Target, an acyl carrier protein from an unclassified Streptomyces: MDTIDPTDSLAVVAAAIAGEVEIATAELDLDCPIRSIPGLESVKLLRAIAEIERVRSVAIPDDFLFEAETARELAGLIEGLPKESS

Starting design, a 91-residue minibinder: NPRYPDYPPDSRAYRNLAFAVAIGVRTVLRIARRRGSRRFARLARRALRALERRAPSEELERLFDELLEVVARYGGFRLEDIRRRMAAADQ

The target's largely helical site combines nonpolar L45, L46, L65 and F66 with basic R35 and acidic E41, E53 and D62. All structures and binding effects here are computed, not measured in a laboratory. Every swap is made in the binder, and each design is compared with the current lead, initially the starting sequence.

Problem. F19, in helix 1, rests against target R35 and L45; L68, in helix 3, has no lasting target contact. What do F19W and L68D do?

Solution. Predicted binding is stronger, and this design becomes the current lead. W19 additionally reaches target I34, while D68 stays uninvolved. Binder M86 and D90 now engage target R35, though some helix 1 contacts fade. The larger ring plausibly helps, but neither swap is tested alone.

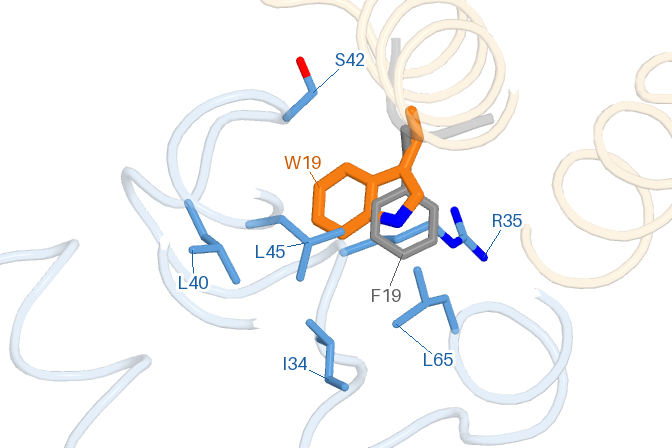
F19W near target I34, R35 and L45, with the old side chain gray, the new one orange and target residues blue. Throughout, dashed lines are the polar contacts of just the one model drawn; a bond that most other predictions lack is treated as absent in the text.

Problem. E52, in helix 2, touches target V43, and M86, in helix 4, touches target R35. How do E52V and M86Q fare?

Solution. Predicted affinity is lower. Both contacts persist, leaving the loss unexplained.

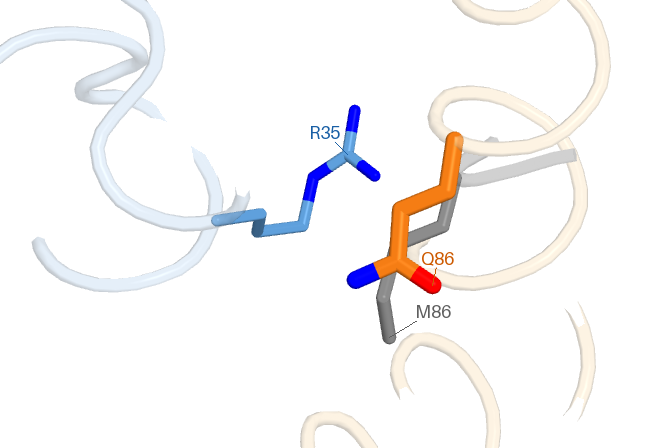
M86Q beside target R35.

Problem. R26, in helix 1, lies against target L46, forms salt bridges with E53 and D62, and hydrogen-bonds to the I60 backbone. What follows from R26M?

Solution. The swap is computed to be unfavorable. Methionine meets target L46, I49 and L65, but nonpolar contact apparently cannot replace arginine's polar network.

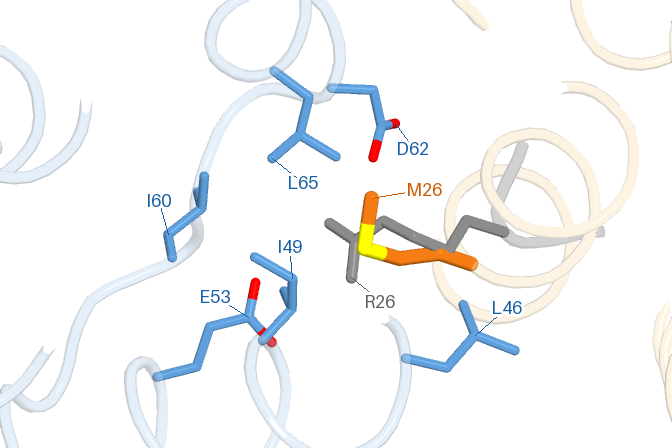
R26M among target L46, I49, E53, I60, D62 and L65.

Problem. Loop residue R54 pairs with target E41, and D90, in helix 4, with target R35. What happens with R54Y and D90Q?

Solution. Predicted binding weakens. Y54 hydrogen-bonds to target E41, and Q90 only grazes R35. Losing either salt bridge could be responsible.

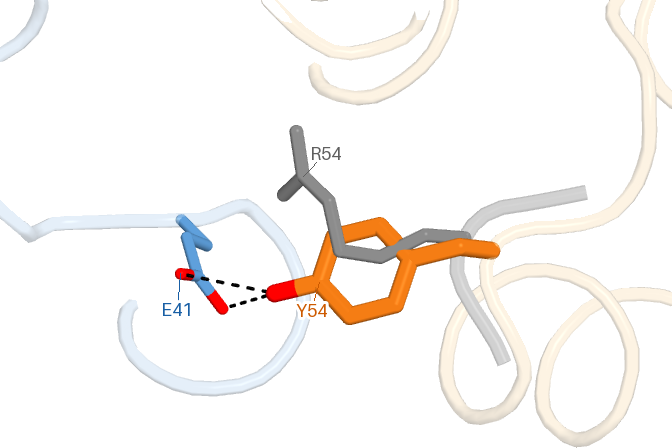
R54Y beside target E41.

Problem. R15, in helix 1, touches target R35 and hydrogen-bonds to the backbone of R35 and L40. Does R15V matter?

Solution. Predicted affinity is about the same, and the current lead stays. Valine makes no lasting contact, suggesting those bonds add little overall.

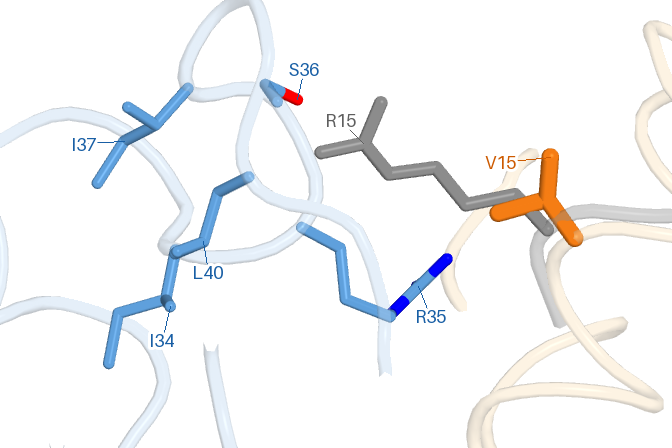
R15V near target R35 and L40.

Problem. R30, in helix 1, forms a salt bridge with target D62 and bonds to the I60 backbone. What does R30L do?

Solution. Predicted binding is weaker. Leucine merely brushes target D62, and a nonpolar branched side chain may be a poor neighbor for that acid.

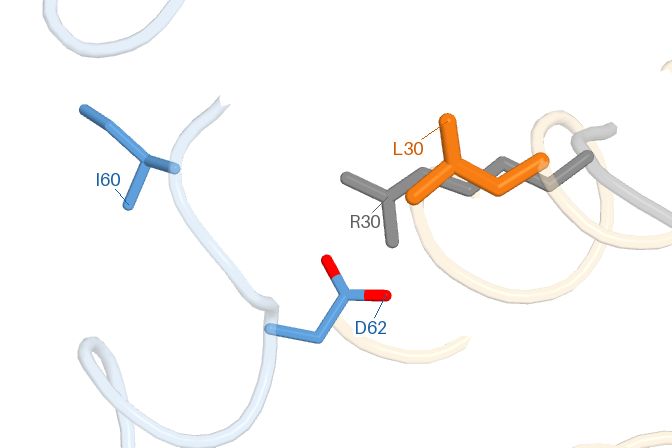
R30L near target I60 and D62.

Problem. A22, in helix 1, sits against target L46, and I82, in helix 4, against target F66. How do A22E and I82V fare?

Solution. Predicted affinity is far lower, and the complex cannot be modelled reliably. Forcing a larger, charged residue against a leucine is a plausible cause, though the swaps are not separated.

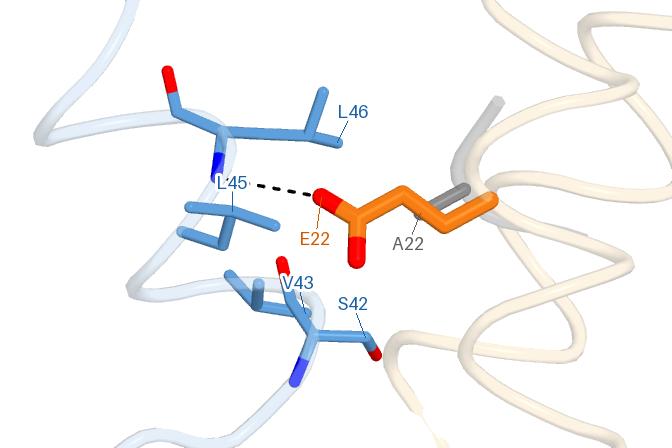
A22E near target S42, V43, L45 and L46.

Problem. Binder R15 still bonds to the backbone of target R35 and L40. What about R15Y?

Solution. Predicted binding is essentially unchanged, so R15 stays. Tyrosine keeps those contacts, and binder R12 comes near the like-charged target R35. With valine also tolerated, position 15 looks permissive.

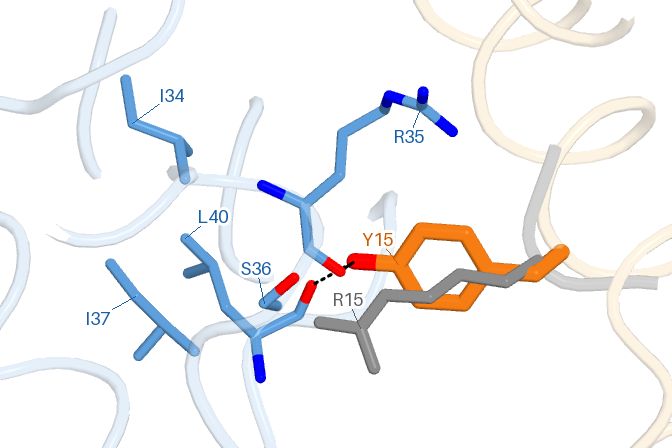
R15Y near target R35 and L40.

Problem. A18, in helix 1, grazes target S42, while I82 touches target F66. What do A18M and I82N bring?

Solution. The pair is computed to be unfavorable. M18 gains nothing; N82 still meets target F66, which loses binder R85 but gains I23 and L79. A polar amide may suit that ring poorly, although either swap could be at fault.

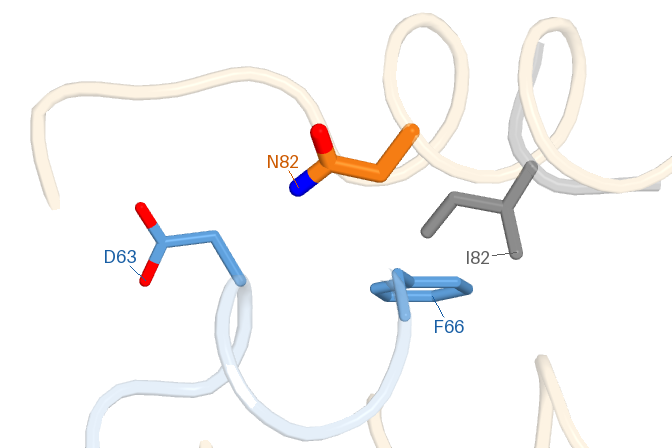
I82N near target D63 and F66.

Problem. R30 engages target D62 and I60, and L48, in helix 2, lightly touches target L46. What follows from R30K and L48G?

Solution. Predicted affinity drops. Lysine keeps the salt bridge and backbone bond, while G48 loses contact. Glycine may destabilize helix 2, but its effect is not isolated.

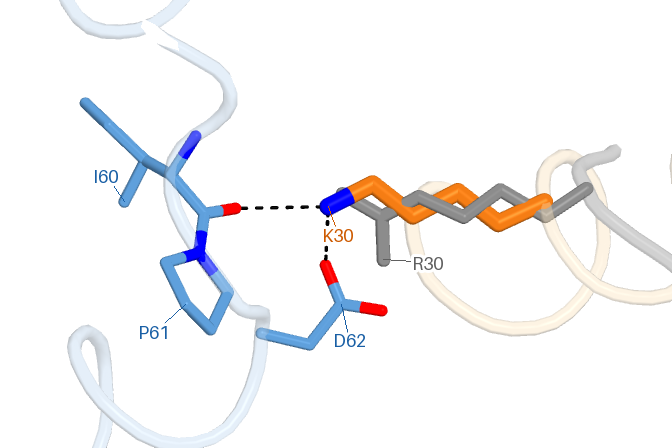
R30K near target I60, P61 and D62.

Problem. Loop residue F77 has no lasting target contact in the current lead, and I82 touches target F66. What do F77Y and I82V do?

Solution. Predicted binding is much stronger, making this design the current lead. Y77 and V82 both contact target F66; binder R26 regains target L65, and R30 loses its backbone bond. The smaller valine may make room for tyrosine, though the credit cannot be divided. Valine's success here also points toward A22E in the earlier loss.

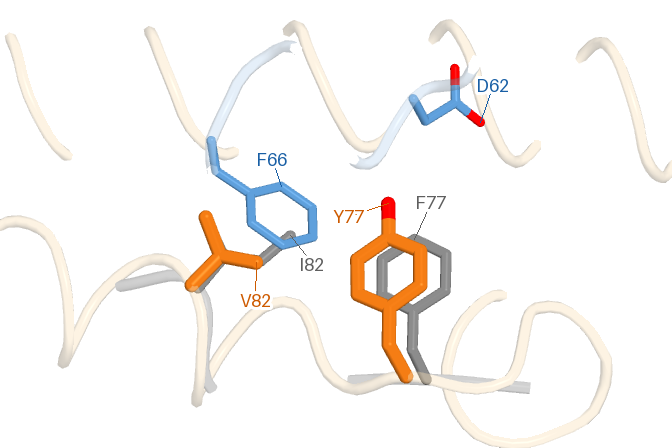
F77Y and I82V near target D62 and F66.

Problem. R30 pairs with target D62, and L51, in helix 2, brushes target S42 and V43. How do R30L and L51E fare?

Solution. Predicted affinity falls sharply, with no trustworthy binding arrangement. R30L alone cost less in an earlier design, so L51E probably adds harm, perhaps by placing a charge near target V43.

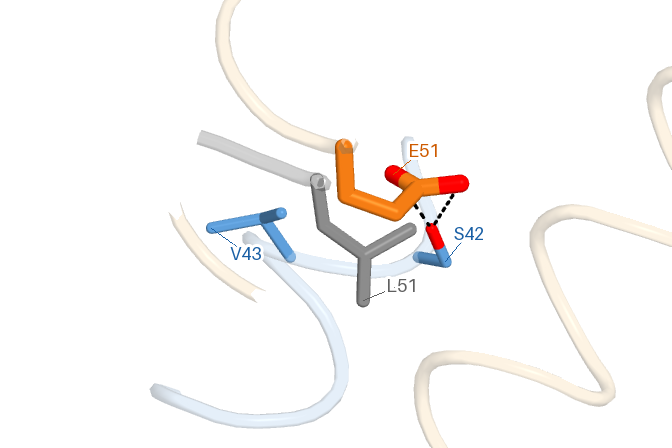
L51E near target S42 and V43.

Problem. W19 now lies against target I34, R35, L40, S42 and L45. What happens with W19T?

Solution. The swap is computed to be unfavorable. Threonine only skims target S42, L45 and L65, and is probably too small to fill this pocket.

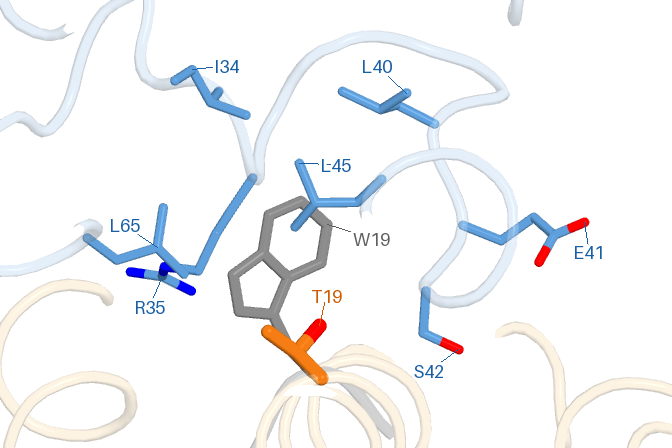
W19T among target I34, R35, L40, S42, L45 and L65.

Problem. In helix 4, R85 touches target F66, while M86 touches target R35 and bonds to it through backbone. What do R85L and M86I do?

Solution. Predicted binding is much weaker. Both new residues keep their neighbors, but the hydrogen bond disappears, as do contacts from binder R15 and N16 to target R35. The hold on R35 seems to loosen, through either swap or both.

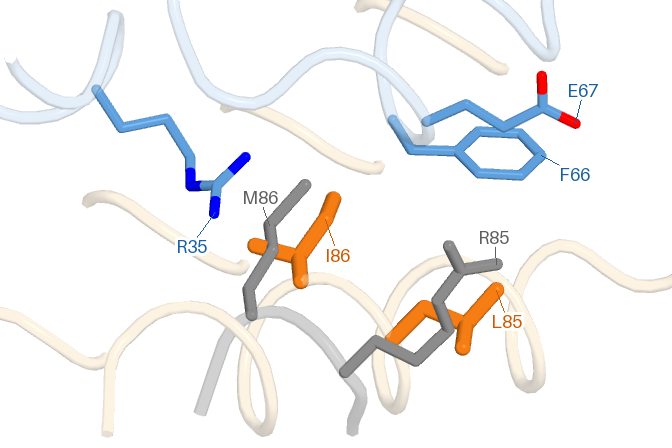
M86I and R85L near target R35, F66 and E67.

Problem. M86 retains its contact and hydrogen bond with target R35. What does M86F do?

Solution. Predicted affinity is higher, and this design takes over as the current lead. The hydrogen bond goes, but phenylalanine spans target R35 and F66. Its flat ring likely suits both the arginine and the aromatic neighbor.

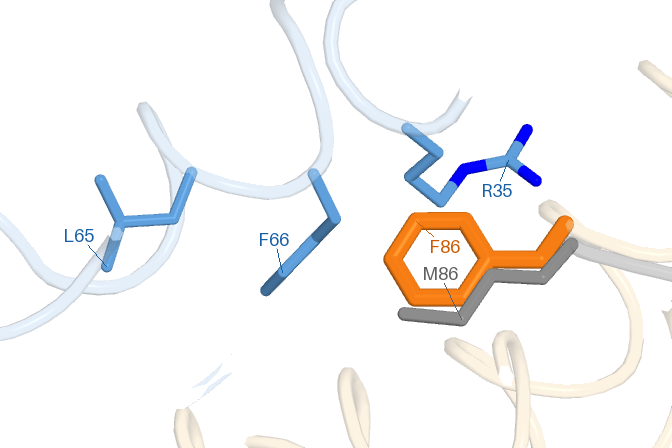
M86F near target R35, L65 and F66.

Problem. Binder R30 still forms its salt bridge with target D62. What follows from R30Y?

Solution. Predicted binding holds about level, and R30 stays. Tyrosine makes no lasting contact, while binder T27 gains a backbone hydrogen bond with target D62. The salt bridge thus seems dispensable here, and the contacts do not fully explain why leucine fared worse earlier.

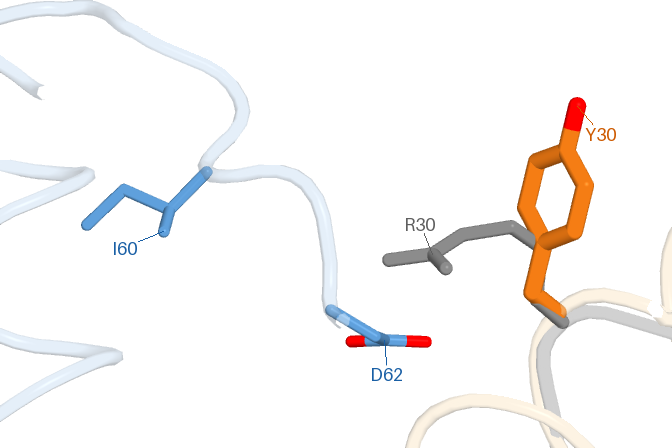
R30Y near target I60 and D62.

The best design overall carries F19W, L68D, F77Y, I82V and M86F. Its interface is modelled with confidence, and its predicted binding is much stronger than at the start.

Final sequence: NPRYPDYPPDSRAYRNLAWAVAIGVRTVLRIARRRGSRRFARLARRALRALERRAPSEELERLFDELDEVVARYGGYRLEDVRRRFAAADQ

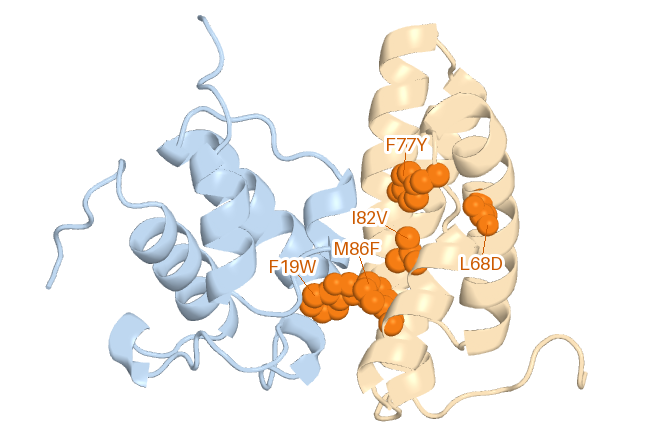
The final complex, with the target pale blue, the binder pale orange and side chains that differ from the start as orange spheres.

For this target, the predictions favor a large aromatic at binder position 19, against target I34, R35 and L45, and phenylalanine at 86, between target R35 and F66. They favor Y77 and V82 together around target F66, and arginine at 26 to reach target E53, D62 and the I60 backbone. On evidence from paired swaps only, they also favor keeping binder A22 small, L51 nonpolar, R54 and D90 charged, and R85 in place. Position 15 is flexible, and 30 accepts arginine or tyrosine. The choices to avoid are threonine at 19, methionine at 26, leucine at 30 and, less certainly, glutamate at 22 or 51 and glycine at 48.